# Nanobody substitutions against a SUKH-4 immunity protein

The target was a SUKH-4 immunity protein from Micromonosporaceae.

Target sequence: MNDHHGGAWTLHRSDDGGVLADLVVNGGDFPWLYARVDPREGLAEVRPLFVEELRLLDGIDEDVESWEHAYEAVRNAVTLRYPDGQEVPEFLLHIDGNEAWWRWSDEPFDEQNA

Starting nanobody, numbered sequentially along the chain: QVQLVESGGGMVQPGGSLRLSCAASGFTLIAYDDHWVRRAPGKGPEWVSTIDSLGRGTSYADSVEGRFTISRDNAKNTLYLQMNSLKPEDTALYYCAKTVKRRPGDTTLYWGQGTQVTVSS

Folding the sequences together gives this model.
């Protein structure tokens, strides 16, 4: 069983698997991990998605549908990988500047529970 | 318009059981984590339990671990707290709560109205 709490996770572009950033864990608050974002070339291409997602998160109580679309756009554009390189089945990831915070599941969502 | 409504409280004798429910509306599952918090007479709020909306697990205060079980029915957007082996010190107003983490160190908290649990012999 992998230790998913420490070390570097990686963010990847969905369409080609290219590494967009290293996420270097520096803290946490269950169920969230916190990390420094070490960007690689290409991260700039997806930053607008994370900016829009965070902007809409501020108003989520008033317009959950817009936030859900922004979150879906992030999920369609990137994948998250554990320090051992395996793909994370489900996650909610926020990036602001060089900070990231996320939570995740080791299992896909159960459709009956969604 | 977000809303949390607790139910299932009541009076029981020591050793008894109760199951609390919290109906949620206006919330999306993935953005929030769910908690139970209690406030005993004359005391401040005490965290009881947390469940990760993405299914990574649960966490409990030491005072309730092994006796209480948090669970959620995602299809009904309903949170539960099964309380077994109840003690007089469990007497409190129990709230369900949802949190959204906007940033590390910046969490917005939403509360229901609470449901009273009274454990007395």
């Amino acid at each position: 069983m992998n230790d998913h709490h420490g070390g570097a996770w990686t963010l990847h572009r969905s369409d080609d698997g290219g590494v967009l950033a290293d996420l270097v864990v520096n803290g946490g608050d269950f169920p969230w991990l916190y990390a420094r974002v070490d960007p690689r070339e290409g991260l700039a291409e997806v930053r607008p998605l994370f900016v829009e997602e965070l902007r809409l998160l501020d108003g989520i109580d008033e317009d959950v549908e817009s936030w859900e679309h922004a979150y879906e756009a992030v999920r369609n554009a990137v994948t998250l990988r554990y320090p051992d390189g395996q793909e994370v089945p489900e996650f909610l990831l926020h990036i602001d500047g060089n900070e990231a915070w996320w939570r995740w599941s080791d299992e896909p969502f159960d459709e009956q529970n969604a | 318009q977000v809303q949390l409504v607790e139910s299932g409280g009541g009076m029981v004798q020591p050793g008894g059981s109760l199951r609390l429910s919290c109906a949620a509306s206006g919330f999306t599952l993935i953005a929030y984590d769910d908690h139970w918090v209690r406030r005993a007479p004359g005391k401040g709020p005490e965290w009881v339990s947390t469940i990760d909306s993405l299914g990574r697990g649960t966490s409990y205060a030491d005072s309730v671990e092994g006796r209480f079980t948090i669970s959620r029915d995602n299809a009904k957007n309903t949170l539960y707290l099964q309380m077994n082996s109840l003690k007089p010190e469990d007497t409190a107003l129990y709230y369900c709560a949802k949190t959204v983490k906007r940033r590390p160190g910046d969490t917005t908290l939403y509360w229901g109205q609470g449901t009273q649990v009274t454990v007395s012999s």

All structures and binding outcomes were computed rather than measured.

## Mutant 1: Lys101→Met

Lys101→Met, in CDR3, ranked far lower than the starting design. The lysine had formed a salt bridge with target Asp29, packed against target Trp32, Tyr34 and Trp101, and hydrogen-bonded to the last two. Methionine gave no reliable pose, suggesting that a long side chain without the charged tip was insufficient.

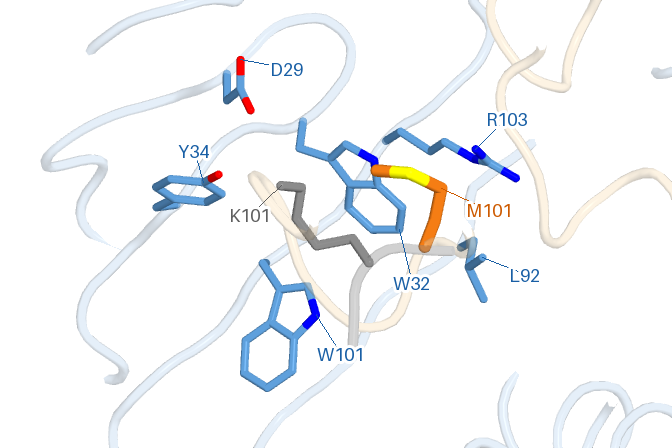
Lys101→Met laid onto the earlier pose, with the old side chain gray, the new one orange and target residues, including Asp29, Trp32 and Tyr34, blue. The close-ups each come from a single predicted structure, whose polar contacts are dashed; the discussion ignores those that don't recur across predictions.

## Mutant 2: Ala31→Glu

With Ala31→Glu in CDR1, predicted binding was greatly reduced. Alanine had rested against target Trp67, whereas the mutant could not be placed confidently. A larger, charged side chain probably fitted poorly against that aromatic surface.

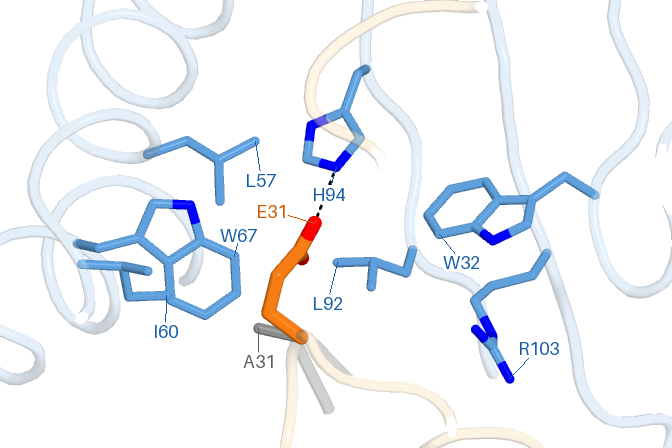
Ala31→Glu among target Leu57, Ile60, Trp67 and Leu92.

## Mutant 3: Lys101→Pro

Lys101→Pro ranked worse than the incumbent, still the starting design, and its pose was uncertain. Proline lacks both the amine that had reached target Asp29 and Tyr34 and a backbone NH, and it may also have constrained the loop.

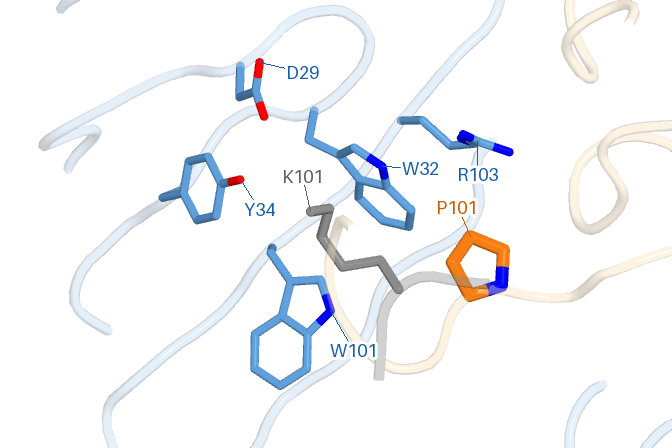
Lys101→Pro beside target Asp29, Trp32, Tyr34 and Trp101.

## Mutant 4: Arg103→Trp

The CDR3 substitution Arg103→Trp reduced predicted binding. Tryptophan kept the packing against target Asp96 and Trp101 and reached Glu99, but gave up the salt bridge to Asp96. Binder Tyr32 also lost its hydrogen bond to target Asp61, and binder Lys101 its packing on target Tyr34, so the bulky ring may have shifted the interface.

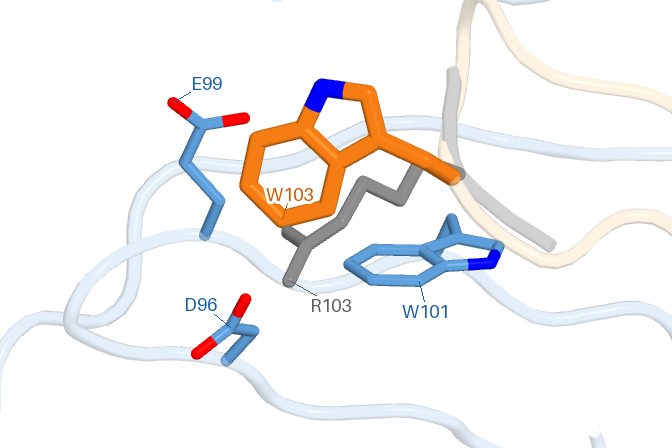
Binder Arg103→Trp with target Asp96, Glu99 and Trp101.

## Mutant 5: Tyr32→Asp

Tyr32→Asp, in CDR1, ranked lower. The tyrosine had made a hydrogen bond to target Asp61 and a backbone hydrogen bond to target Arg103. No dependable pose emerged for aspartate, whose charge might have been repelled by Asp61.

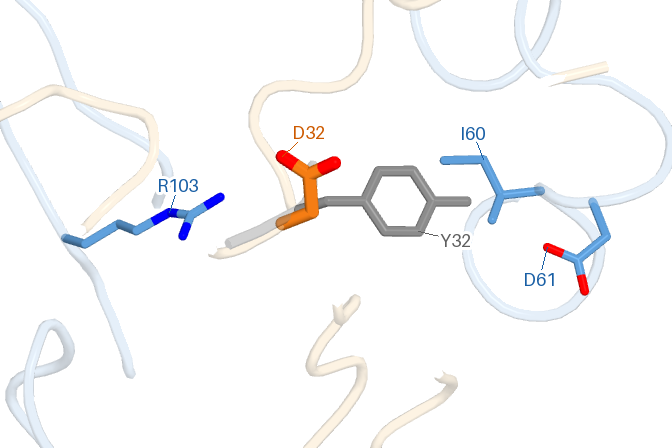
Tyr32→Asp near target Ile60, Asp61 and Arg103.

## Mutant 6: Lys101→Tyr

Predicted binding was sharply reduced by Lys101→Tyr, and the new contacts could not be assigned. Although target Trp32, Tyr34 and Trp101 made this an aromatic site, it apparently suited a slender cation better than another ring.

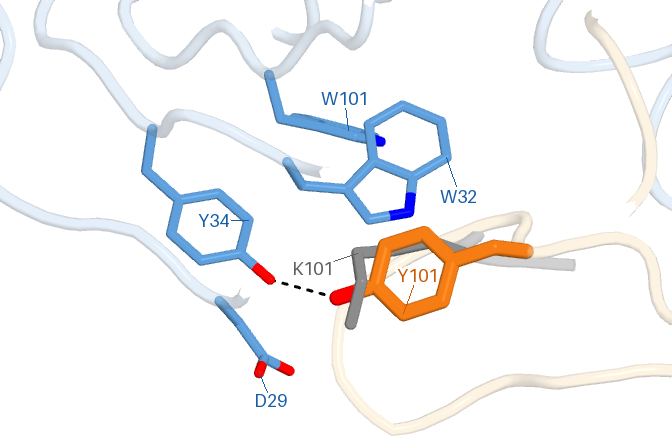
Lys101→Tyr with target Asp29, Trp32, Tyr34 and Trp101.

## Mutant 7: Ser53→Gln + Lys101→Trp

Ser53→Gln + Lys101→Trp ranked far worse and yielded no trustworthy complex. In CDR2, Ser53 had hydrogen-bonded to target Arg103. Given the earlier mutants, losing the lysine could have sufficed, but the glutamine's share was not isolated.

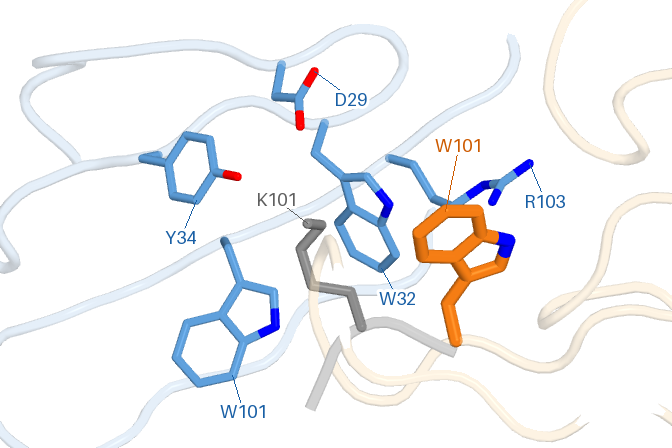
Lys101→Trp amid target Asp29, Trp32, Tyr34 and Trp101.

## Mutant 8: Pro104→Leu

Pro104→Leu, in CDR3, ranked lower than the incumbent. Leucine retained proline's contacts with target Tyr34 and Trp101 and added Glu99. Binder Arg102 gained packing on target Leu57, while binder Arg103 lost its packing on target Asp96. These exchanges did not clearly explain the decline; proline's rigidity may have helped shape the loop.

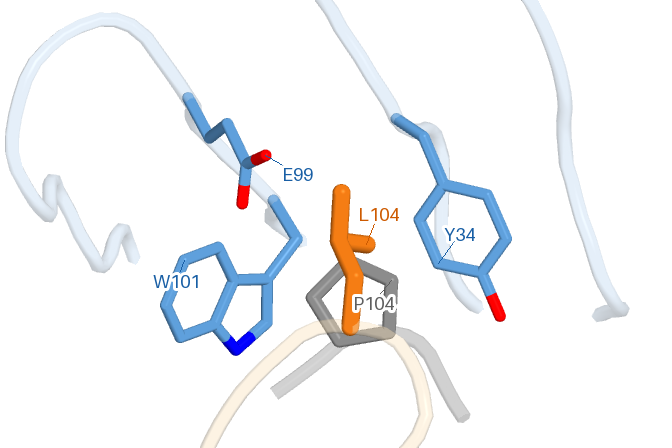
Pro104→Leu next to target Tyr34, Glu99 and Trp101.

## Mutant 9: Tyr32→Phe + Lys101→Arg

Tyr32→Phe + Lys101→Arg left predicted binding essentially unchanged, and the incumbent stayed. Phenylalanine exchanged the tyrosine's hydrogen bonds for packing on target Ile60. Arginine lost contact with target Trp101 but preserved the Asp29 salt bridge, Tyr34 hydrogen bond and Trp32 packing. Elsewhere, binder Asp33 and Thr50 lost contacts around target Phe30 to Trp32. Keeping a long cation at binder position 101 probably made the pair tolerable.

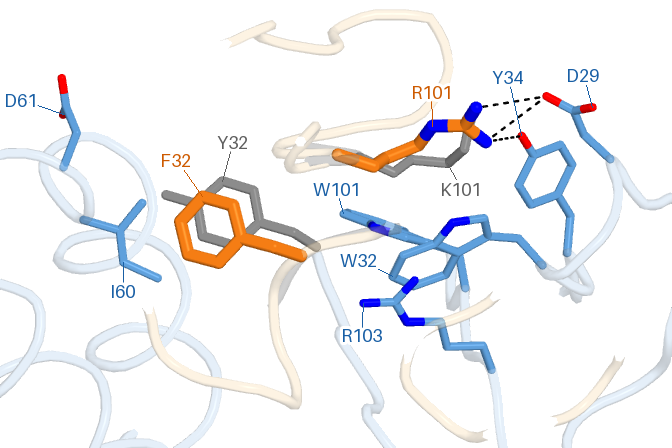
Tyr32→Phe + Lys101→Arg with target Asp29, Trp32, Tyr34, Ile60 and Asp61.

## Mutant 10: Val100→Tyr

Val100→Tyr, in CDR3, ranked worse. Valine had made a compact hydrophobic contact with target Leu57. The mutant's placement was unreliable, so the larger ring may have been hard to accommodate in this version of the binder.

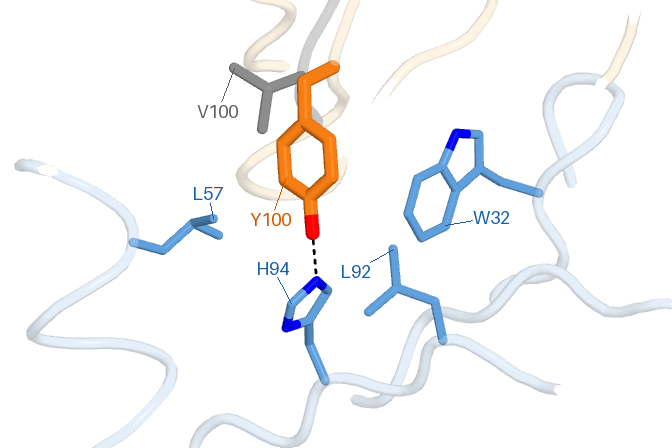
Val100→Tyr near target Trp32, Leu57, Leu92 and His94.

## Mutant 11: Arg103→Gly

Arg103→Gly improved predicted binding and became the incumbent. Glycine only grazed target Trp101, and the salt bridge to target Asp96 was gone. Binder Tyr32 traded its hydrogen bond with target Asp61 for packing on Ile60, and framework Asn74 reached target Ala114. Binder Leu54 and Lys101 lost packing on target Phe91 and Tyr34, respectively. Since tryptophan had ranked lower here, small size or backbone freedom seemed more useful than side-chain contact.

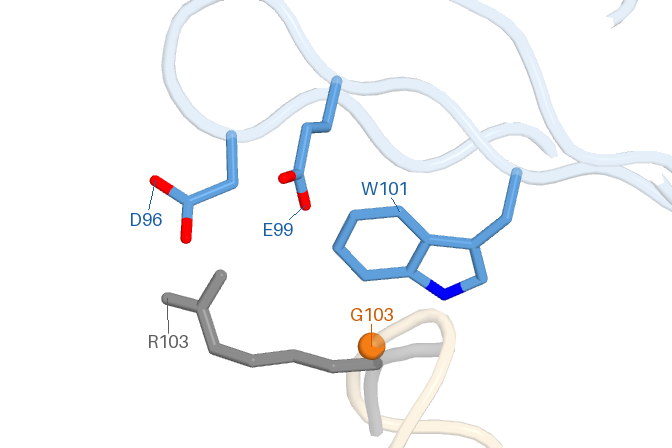
Binder Arg103→Gly beside target Asp96, Glu99 and Trp101.

## Mutant 12: Gly103→Trp + Pro104→Tyr

Against the new incumbent, Gly103→Trp + Pro104→Tyr ranked far lower. Tryptophan lay against target Tyr34, Glu99 and Trp101, while tyrosine kept proline's contact with Tyr34 but not Trp101. Binder Arg102 lost its hydrogen bond to the target Leu57 backbone and its packing on Asp58. Adjacent large rings may have distorted CDR3.

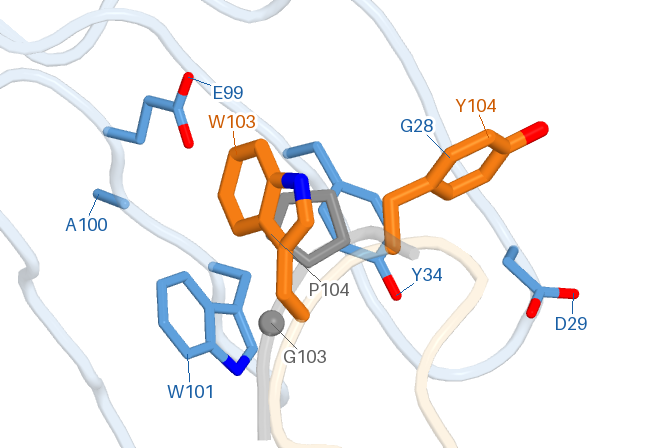
Gly103→Trp + Pro104→Tyr with target Tyr34, Glu99 and Trp101.

## Mutant 13: Gly57→Ser + Lys101→Pro

Gly57→Ser + Lys101→Pro greatly reduced predicted binding and left the pose in doubt. Gly57, in CDR2, had merely brushed target Phe30, whereas the lysine had engaged target Asp29, Trp32, Tyr34 and Trp101. Proline, already unfavorable alone, was the likelier cause, although serine could have contributed.

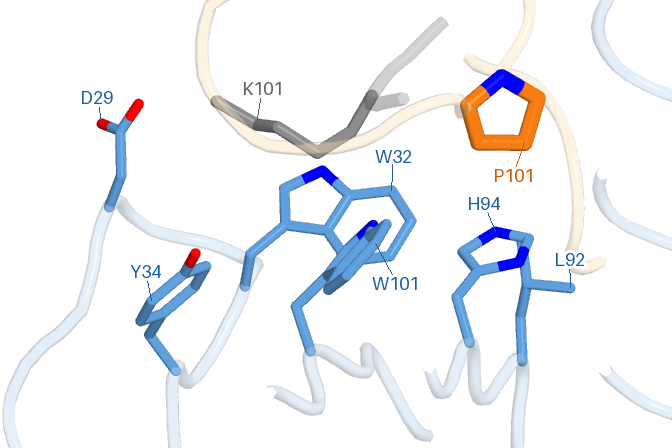
Lys101→Pro among target Asp29, Trp32, Tyr34 and Trp101.

## Mutant 14: Thr28→Ser + Gly55→Ser

Thr28→Ser + Gly55→Ser ranked higher, and both substitutions joined Gly103 in the incumbent. In CDR1, Thr28 had packed against target Val64 and Trp67 and hydrogen-bonded to Glu68; serine only skimmed that helical surface. In CDR2, Ser55 met target Ser105, where glycine had made no steady contact.

Binder Leu54 regained target Phe91 but lost its backbone hydrogen bond to Ser105. Binder Ile30 exchanged target Leu92 for Phe109, which binder Leu29 no longer touched. Both loops appeared to have resettled, and neither serine could be credited alone.

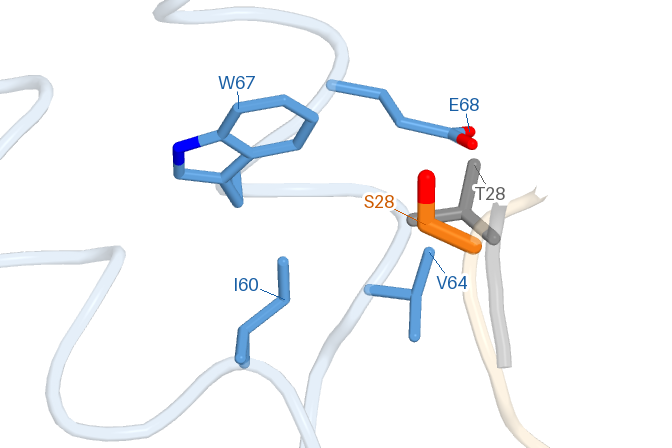
Thr28→Ser near target Ile60, Val64, Trp67 and Glu68.

## Mutant 15: Tyr110→His

Predicted binding was about the same with Tyr110→His in CDR3, which was not kept. Tyrosine had packed against target Asp61; histidine hydrogen-bonded to it, and binder Tyr32 regained its own bond to that residue. Added polar contacts there brought no evident advantage.

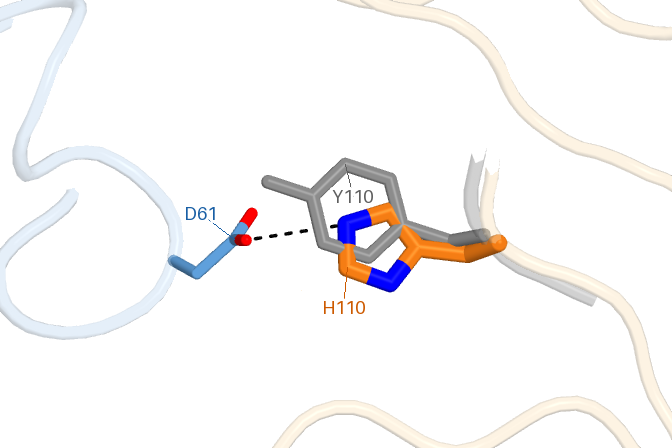
Tyr110→His beside target Asp61.

## Mutant 16: Ser55→Phe + Lys101→Val

Ser55→Phe + Lys101→Val ranked far worse, with no convincing pose. Short, nonpolar valine could not have reproduced lysine's side-chain bonds to target Asp29 and Tyr34. Phenylalanine replaced the small residue beside target Ser105, but its separate effect remained unknown.

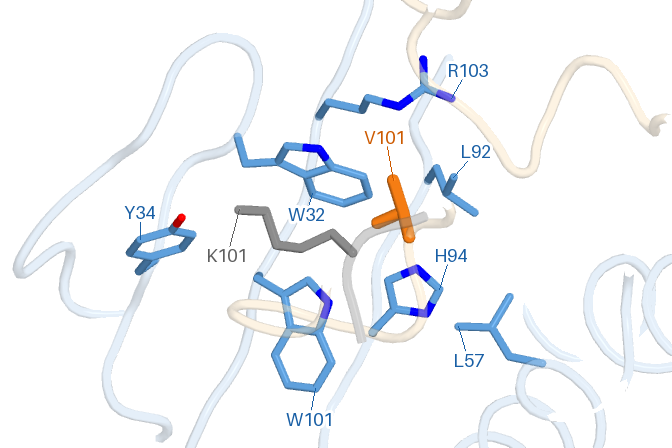
Lys101→Val laid onto the earlier pose, with target Trp32, Tyr34 and Trp101.

## Mutant 17: Lys101→Met

Repeated on the current incumbent, Lys101→Met again ranked far lower and could not be positioned reliably. The substitutions retained so far had apparently not relieved the need for a cation among target Trp32, Tyr34 and Trp101.

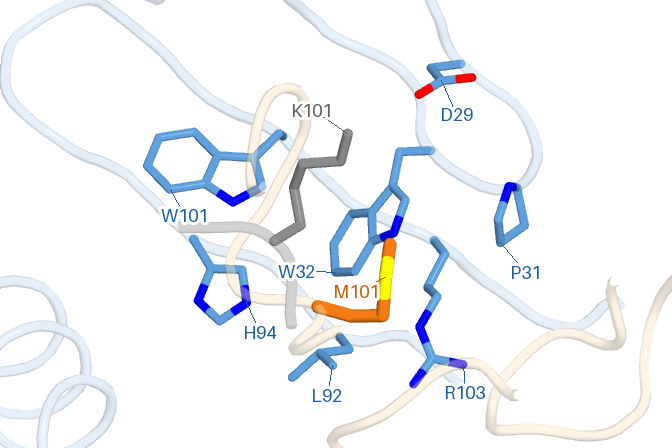
Lys101→Met laid onto the earlier pose, with target Asp29, Trp32 and Trp101.

## Mutant 18: Asp33→Val

With Asp33→Val in CDR1, predicted binding was improved, and the mutant became the incumbent. Aspartate had packed on target Pro31 and Trp32, hydrogen-bonded to Trp32 and formed a salt bridge with target Arg103. Valine simply packed against all three. Binder Arg102 gained packing on target Leu57, while binder Lys101 lost its salt bridge to target Asp29, and binder Tyr32 and Pro104 lost backbone hydrogen bonds. A nonpolar side chain plausibly suited the proline and tryptophan rings while avoiding the cost of stripping water from a carboxylate.

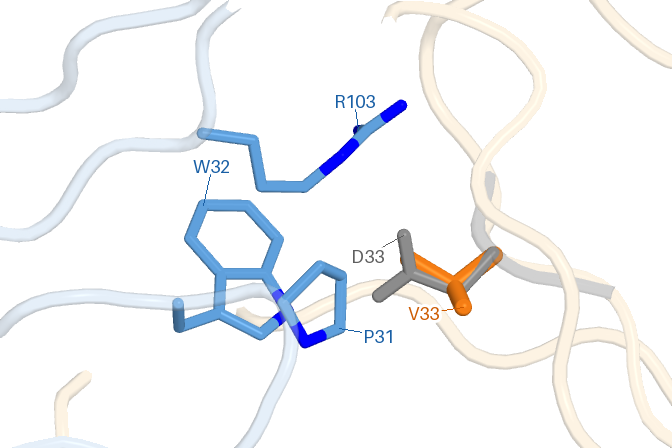
Asp33→Val with target Pro31, Trp32 and Arg103.

## Mutant 19: Val33→Ile + Val100→Tyr

Val33→Ile + Val100→Tyr ranked about level with the incumbent and was not adopted. Isoleucine kept the contacts with target Pro31, Trp32 and Arg103, and tyrosine reached target Ile60 as well as Leu57. Binder Pro104 gained packing on target Tyr34, while binder Arg102 lost its hydrogen bond to the target Leu57 backbone. Tyr100 had ranked worse earlier, so either isoleucine or the intervening substitutions may have offset its cost.

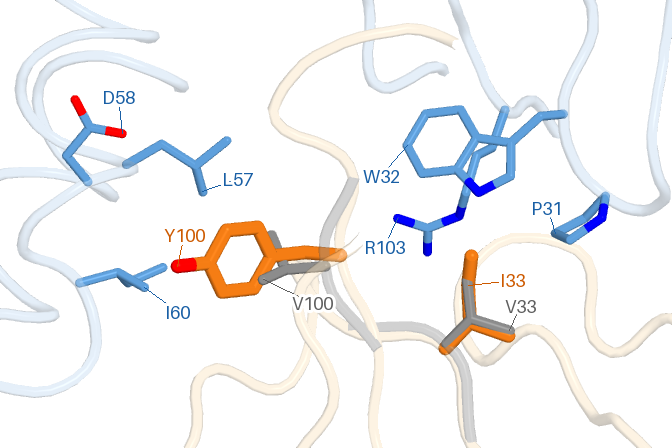
Val33→Ile + Val100→Tyr among target Pro31, Trp32, Leu57, Ile60 and Arg103.

## The final design and the target's preferences

The best design was mutant 18, carrying Thr28→Ser + Asp33→Val + Gly55→Ser + Arg103→Gly. It ranked far higher than the start, and its interface was predicted with confidence.

Final sequence: QVQLVESGGGMVQPGGSLRLSCAASGFSLIAYVDHWVRRAPGKGPEWVSTIDSLSRGTSYADSVEGRFTISRDNAKNTLYLQMNSLKPEDTALYYCAKTVKRGPGDTTLYWGQGTQVTVSS

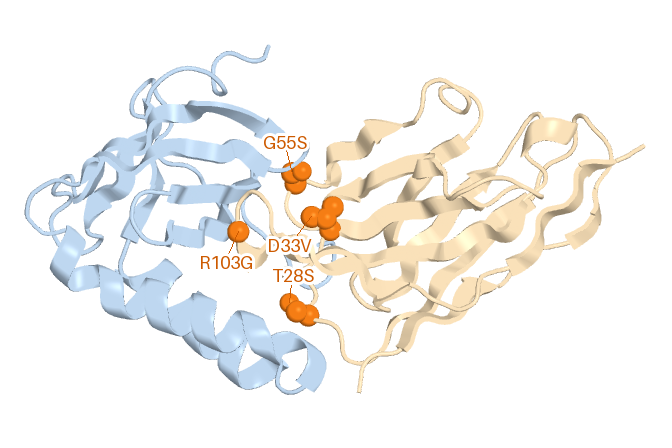
The final complex, with the target pale blue, the binder pale orange and side chains that differ from the start as orange spheres.

Above all, the predictions favored a long cation at binder position 101, among target Trp32, Tyr34 and Trp101. Every mutant with an uncharged residue there ranked lower, while arginine was tolerated alongside Tyr32→Phe. Because the final design lacked the salt bridge to target Asp29, cation–aromatic attraction and the Tyr34 hydrogen bond seemed the likelier basis.

They also favored a branched hydrophobic residue at binder position 33, against target Pro31 and Trp32, glycine followed by proline at binder positions 103 and 104, and the serines at 28 and 55 as a pair. Binder Ala31 suited target Trp67, an aromatic residue at binder position 32 suited target Ile60, and binder Val100 sufficed against target Leu57. Binder Ile30 and Leu54 on the target's aromatic residues, and binder Arg102 on target Asp58, also carried the modelled interface but were never varied.

The predictions disfavored acidic residues at binder positions 31 and 32 and bulky hydrophobic or aromatic replacements at 103 and 104. Salt bridges alone were a poor guide, since substitutions that removed them at binder positions 33 and 103 improved predicted binding.